The target is the chemotaxis protein deaminase CheD1 from Bacillota, possibly a single domain of it: MKKVIGIGEMAISNNHNDTIKTFALGSCVGITAYSPLQKVGGIIHIALPRPARIEDANKRYCYYATTGVPYFIHQFSRKYGCAENELVIRIFGGANSTRQNDTFNVGKRNLEIIQHILNDLNLKIRYAEIGETVSRTIELEVGSGDINIWHQKMII

The starting binder is a nanobody: DVQLVESGGGLVQPGGSLRLSCVASGFPFEKYYMGWVRQAPGKGLEWVSDIMQYGPIVYADSVKGRFAISRDNAKNTLYLQMNRLKPEDTAVYYCARHSLLALLRNRSGPDIAGQGTQVTVSS

Folding the sequences together gives this model.
């Protein structure tokens, strides 16, 4: 089955016939996790580094790196019994703004906080295709763990 | 002196309900992931539910829709409402404090657990 997730969403599957896809990783960051041992894979599509308010943390926890990444990893641990040394982590997106003087630089901020969180969890990033000025679409094949990537020009 | 004290267990008929309580002390309760694990006779520990600092409450598939975890940070108390109980729910139930890093390192059991409260579901 083909599963499509949007901004601030995630999916995890252990069905080897499944694919999980997400579009438009501009300043957003797609994080994939895969256990080759258990054939379990997932994607989370992070939009922002952290919530401004507690309400957002509880309602839209997958939108934010500080709430979404821990939750995503927790699911691999609790529902599938995956250990840290068996998870292959890859990250995609976090594109730079094409605008001069963009003081928010959401893409860079997302990457910084995500890398910090993963490091605190002792999860090494196997592969990163990040930054630049492109929008990325990624697709994880659960059966193989392979990632397909497409690029598009960004107009920011 | 970190302590977790469970209560509310007992004998109940199938289809019945129980509410477990766990009073925590010795640590900043609101800052920790809390959960329930159980151990049936002759079996290992089985995860029941976690309630994270933020984000959704998570349940094992075997109890989803029947059990409800909650916490009262003002009273340093964790709860488990158990409805539509089945004989296979018979176990000692432990209140647990968790660390995500510890879970990922494949450590057996929680960081800290209480002494447990017995739940017996029998006709």
């Amino acid at each position: 089955m083909k599963k499509v997730i949007g901004i601030g969403e995630m999916a995890i599957s252990n069905n080897h016939n499944d694919t999980i896809k997400t579009f438009a990783l501009g300043s957003c960051v797609g994080i994939t996790a895969y256990s080759p041992l258990q054939k379990v894979g997932g994607i989370i599509h992070i939009a922002l580094p952290r919530p401004a308010r507690i309400e957002d943390a509880n309602k839209r926890y997958c939108y934010y790196a500080t709430t979404g990444v821990p939750y995503f990893i927790h699911q691999f641990s609790r529902k599938y019994g995956c250990a840290e040394n068996e998870l292959v982590i890859r990250i995609f997106g976090g594109a730079n703004s094409t605008r001069q003087n963009d003081t928010f630089n959401v893409g860079k901020r997302n990457l910084e906080i995500i890398q910090h969180i993963l490091n605190d969890l002792n999860l090494k990033i196997r592969y990163a295709e990040i930054g630049e000025t492109v929008s990325r679409t990624i697709e994880l094949e659960v059966g193989s763990g392979d990632i397909n990537i497409w690029h598009q020009k960004m107009i920011i | 002196d970190v302590q977790l004290v469970e209560s509310g267990g007992g004998l109940v008929q199938p289809g019945g309900s129980l509410r477990l309580s766990c009073v925590a002390s010795g640590f900043p309760f609101e800052k920790y992931y809390m959960g329930w694990v159980r151990q049936a006779p002759g079996k290992g520990l089985e995860w029941v539910s976690d309630i994270m600092q933020y984000g959704p409450i998570v349940y094992a598939d075997s109890v989803k829709g029947r059990f409800a975890i909650s916490r009262d940070n003002a009273k340093n108390t964790l709860y488990l409402q158990m409805n539509r109980l089945k004989p296979e729910d018979t176990a000692v139930y432990y209140c647990a404090r968790h660390s995500l890093l510890a879970l990922l390192r494949n450590r057996s059991g929680p960081d800290i657990a209480g002494q447990g409260t017995q739940v017996t579901v029998s006709s």

The site is mostly helical. Binder M52, P56 and V58 cover target Y61, Y71 and H74, while binder L100, L101 and L104 meet a nonpolar patch around target P70, I73 and L121. Binder W47, D50, H98 and L103 surround target R78, and binder R105 pairs with target E84. Numbering runs sequentially along each chain, not by an antibody scheme. All structures and outcomes here are computed, not measured.

H98D is predicted to diminish binding sharply. Binder H98 hydrogen-bonds to target R78, and the mutant has no reliable placement on the target. Aspartate might seem a natural partner for arginine, but binder D50 already forms that salt bridge, and a second acid nearby may be unfavorable.

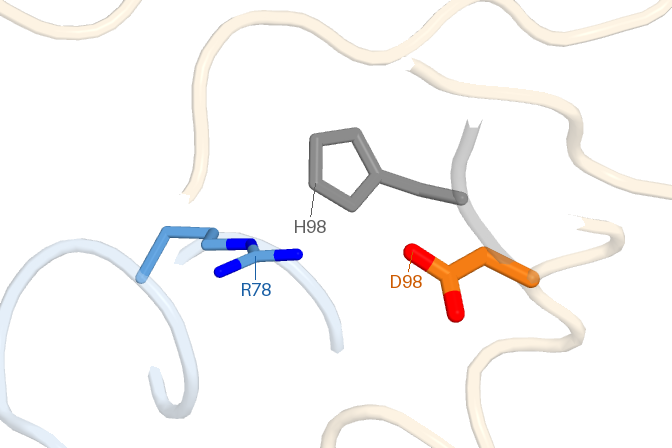
H98D beside target R78, with the old side chain gray, the new one orange and target residues blue. Dashes in these pictures mark polar contacts in a single prediction; the description keeps to bonds found in a majority of the models.

M52L with L104F ranks lower than the baseline, still the starting design. Binder M52 lies against target Y71 and H74, while binder L104 contacts target I73 and E84 and shares a backbone hydrogen bond with the latter. Both changes keep the hydrophobic character, suggesting that shape matters, but the mutant's pose is uncertain.

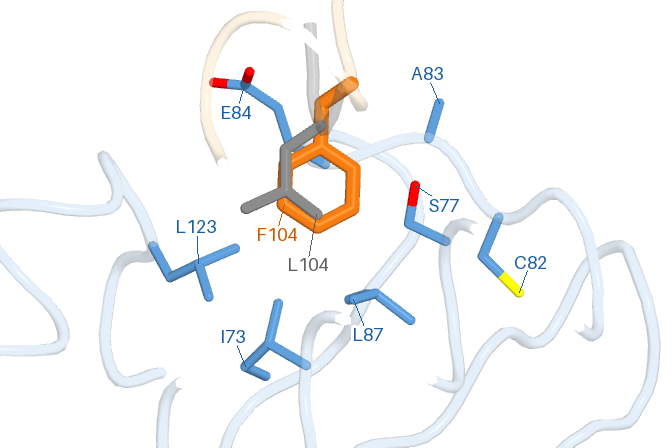
L104F among target I73, S77, E84 and L87.

M52N with Y54I is predicted to bind much more weakly, and no dependable complex emerges. Asparagine puts a short polar group where methionine meets the target's rings, and isoleucine replaces a tyrosine resting on target I54, A57 and T67. Either could cost packing.

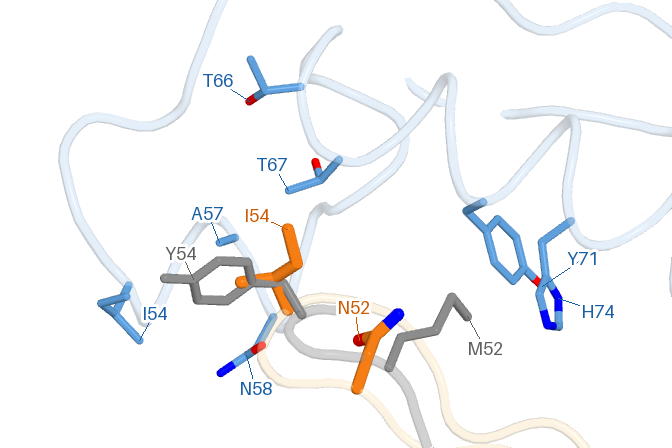
M52N and Y54I overlaid on the earlier pose, near target I54, T67, Y71 and H74.

Y33V improves predicted binding and becomes the baseline. The tyrosine only grazes target P70, and the valine only grazes target H74. Binder V58 also gains contact with target K79, so the smaller residue may help indirectly by letting its neighbors settle.

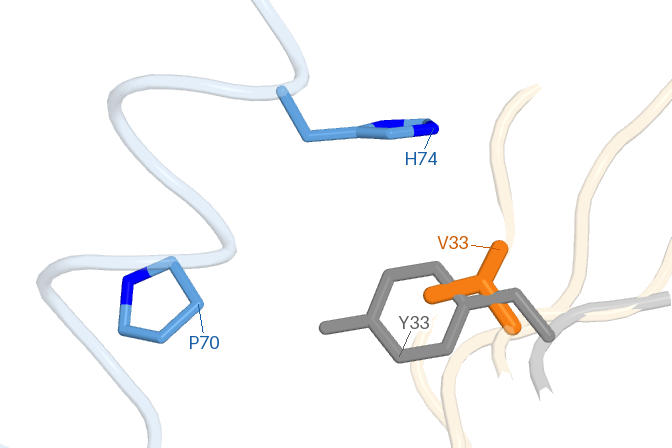
Y33V with target P70 and H74.

Y54G ranks worse than this new baseline. The ring's contacts with target I54, A57 and T67 give way to a faint touch on target N58. Lost packing and a more flexible backbone are both plausible causes.

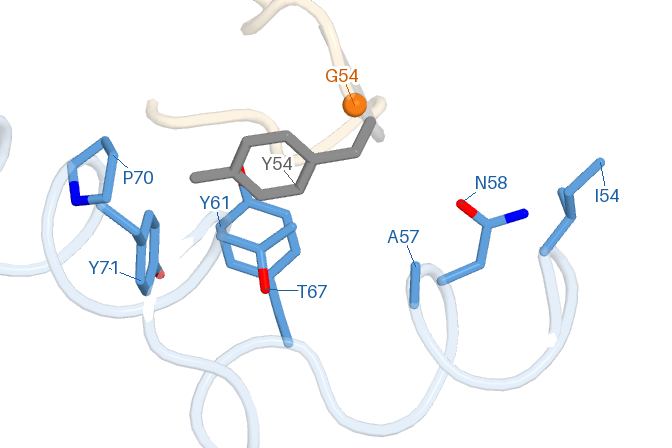
Y54G facing target I54, A57, N58 and T67.

With Y54S and R107H, predicted binding is greatly reduced. Serine removes the same ring, and histidine replaces an arginine that hydrogen-bonds to the backbone of target G81. The shorter side chains may not reach these partners, though the mutant is placed too uncertainly to tell.

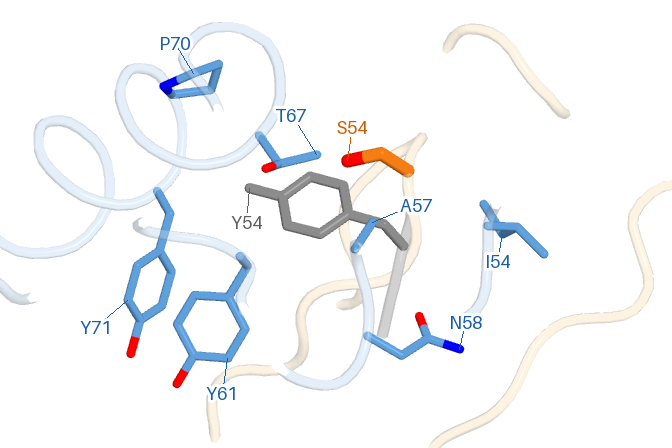
Y54S near target I54, A57 and T67.

Y54K with G55L ranks far lower. A flexible, charged lysine replaces the ring beside target I54, and leucine adds bulk where glycine just brushes target N58. Poorer packing or crowding could be responsible, but there is no trustworthy pose to separate them.

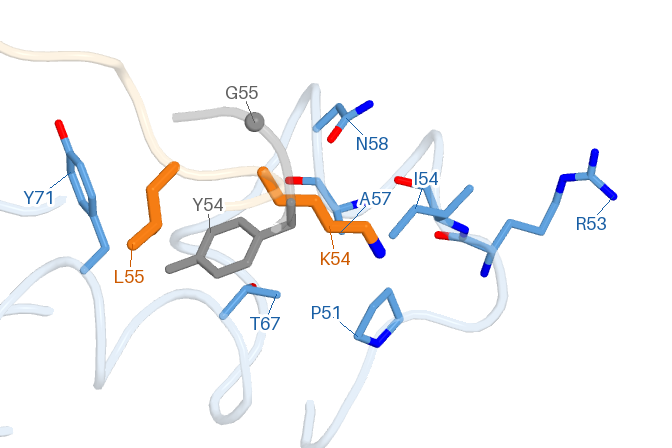
Y54K and G55L superimposed on the earlier pose, with target I54, A57 and N58.

V58Y with H98Q is predicted to bind far more weakly. Binder V58 contacts target H74, Q75 and K79, whereas tyrosine keeps only H74 and Q75, and the salt bridge from binder D61 to target K79 disappears. Glutamine scarcely reaches target R78, losing the histidine's hydrogen bond. Together with H98D, this suggests that histidine suits the position, although V58Y may share the blame.

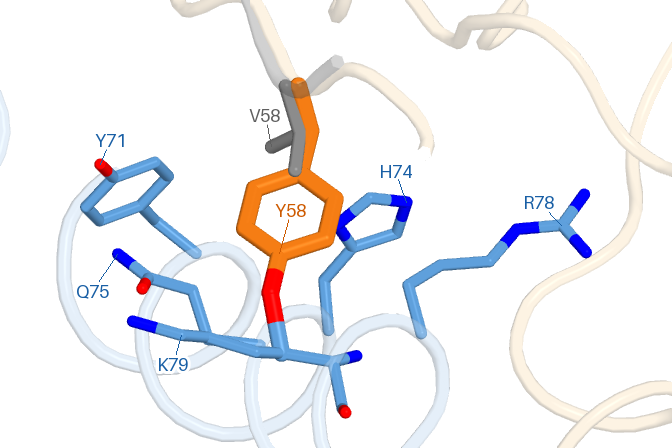
V58Y against target H74, Q75 and K79.

Combining I57L and L104W strongly reduces predicted binding and leaves the pose unresolved. Binder I57 has only marginal contact with target Y71, while binder L104 sits against target I73 and E84. The bulky tryptophan is therefore the likelier cause, but it is not tested alone.

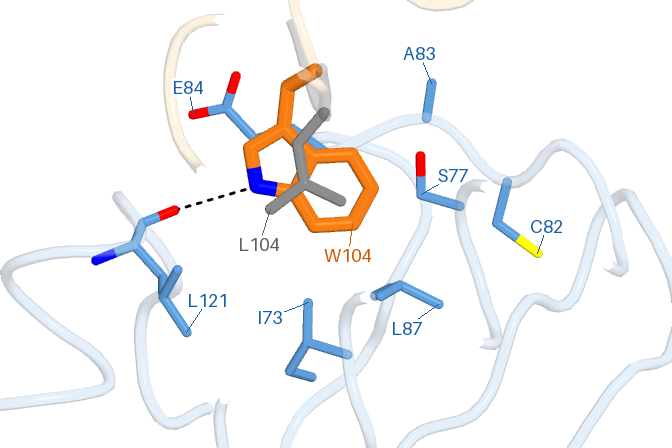
L104W amid target I73, S77, E84 and L121.

F29I with A102G is predicted to boost binding, and both changes join Y33V in the baseline. Neither position holds a consistent contact with the target before or after, and binder V58 loses its contact with target K79. The contacts do not explain the gain.

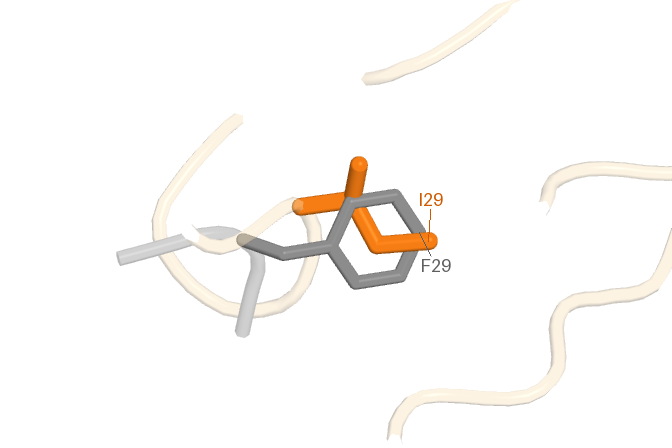
F29I, with no target residue close enough to be drawn.

Q53P with I57V ranks far higher, and both are carried forward. Binder Q53 has no stable target contact, but with proline the backbone there hydrogen-bonds to target Y61. Binder M52 gains packing against Y61 too, while position 57 stays off the target. Some contacts go: binder M52 leaves target P70, binder Y54 leaves target T67, and binder V58 leaves target Y71. Proline restricts the backbone and may hold the loop in a shape suited to target Y61, though its effect cannot be separated from that of I57V.

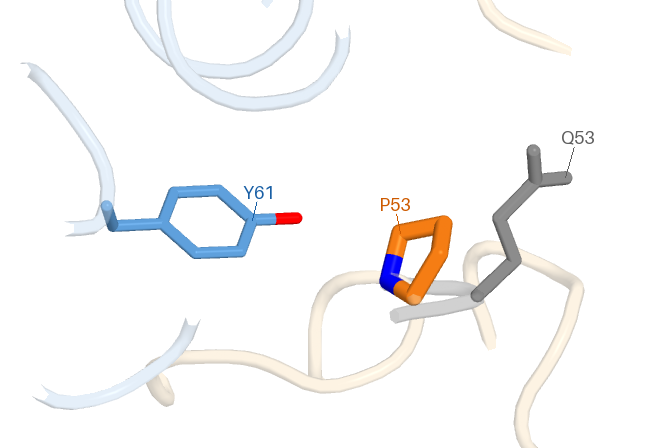
Q53P next to target Y61.

L103Q with R105G is predicted to diminish binding severely against the updated baseline. Binder L103 lies along target R78 and makes a backbone hydrogen bond to target S77, and binder R105 forms a salt bridge with target E84. The mutant cannot be placed reliably. Glycine cannot supply the charge pair, and glutamine probably covers the nonpolar stem of target R78 less well.

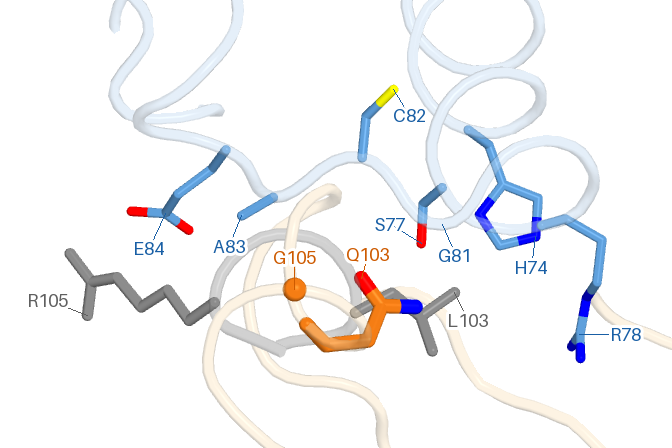
L103Q and R105G with target S77, R78 and E84.

Y54I with V58I ranks much worse. At binder position 54, isoleucine touches target I54, A57 and T67, where the baseline tyrosine now touches only I54. At position 58, it reaches target R78 as well as H74. However, binder M52 shifts from target Y61 to P70, and binder P53 loses its hydrogen bond. The added packing apparently does not make up for releasing target Y61.

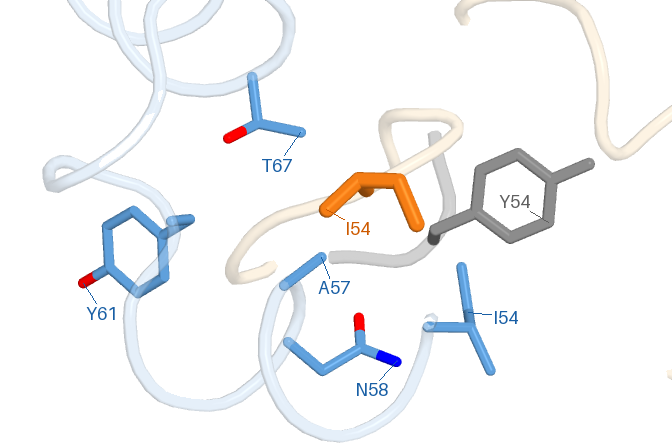
Binder Y54I beside target I54, A57, Y61 and T67.

Predicted binding is heavily reduced by P53A with L100P, which yields no credible pose. Binder P53 provides the backbone bond to target Y61, and binder L100 nestles among target P70, I73, H74 and L121. Alanine may loosen one loop, while proline may distort the other and leave the nonpolar patch underfilled.

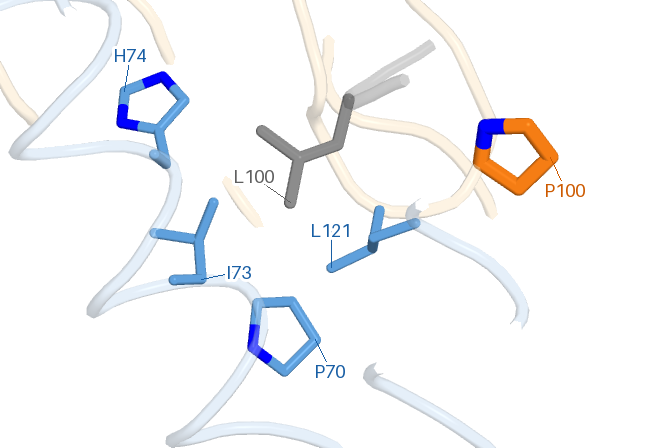
L100P laid onto the earlier pose, among target P70, I73, H74 and L121.

P56L with L104F is predicted to bind much more weakly. Leucine at 56 keeps the contacts with target Y61 and Y71. Phenylalanine at 104 keeps target I73 and E84, including the backbone bond, but trades target L121 and L123 for S77, A83 and L87. Elsewhere, binder P53 loses its bond to target Y61, binder M52 leaves target Y71, and binder Y54 moves from target I54 to T67. The larger residues seem to fit locally at the expense of the wider interface.

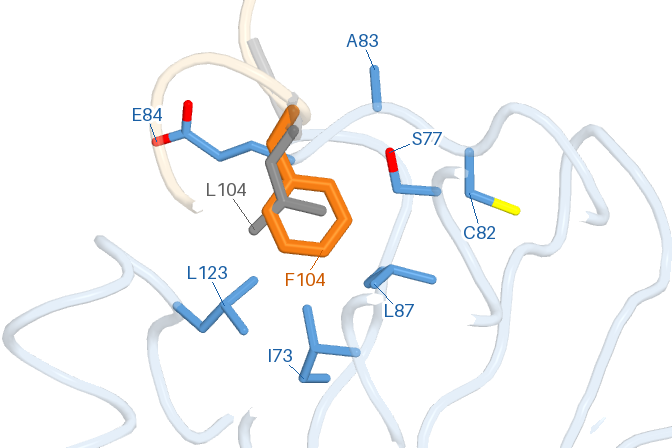
L104F surrounded by target I73, S77, A83, E84, L87 and L123.

The best design carries F29I, Y33V, Q53P, I57V and A102G, ranks far higher than the start, and has a confidently predicted interface: DVQLVESGGGLVQPGGSLRLSCVASGFPIEKYVMGWVRQAPGKGLEWVSDIMPYGPVVYADSVKGRFAISRDNAKNTLYLQMNRLKPEDTAVYYCARHSLLGLLRNRSGPDIAGQGTQVTVSS

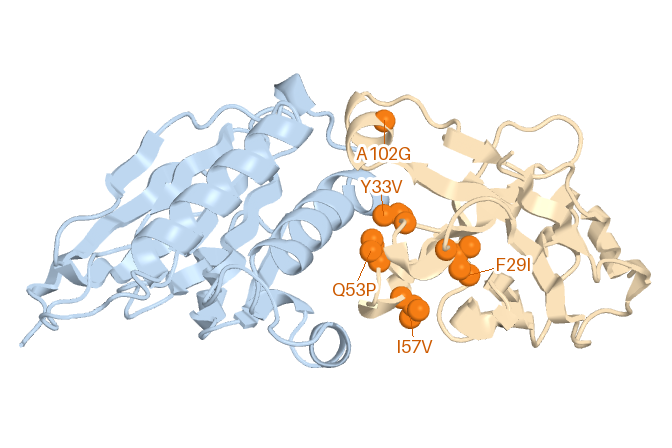
The whole final complex, with the target pale blue, the binder pale orange and side chains that differ from the start as orange spheres.

The predictions favor a binder that engages three parts of this site. At target Y61, Y71 and H74, they favor a flexible methionine at binder position 52, prolines at 53 and 56, a compact valine at 58 and a backbone hydrogen bond to Y61, with binder Y54 covering target I54 nearby. Around target R78, they favor binder W47 and L103 for packing, D50 for charge and H98 for a hydrogen bond. Across the nonpolar patch, they favor leucines at binder positions 100, 101 and 104, with binder R105 paired to target E84. Valine is also preferred to tyrosine at binder position 33.

The clearest things to avoid in the binder are aspartate at 98 and glycine at 54. On the less direct evidence of paired changes, the predictions also disfavor aromatics at 104, proline at 100, losing the charge at 105, and added packing that comes at the cost of the bond to target Y61.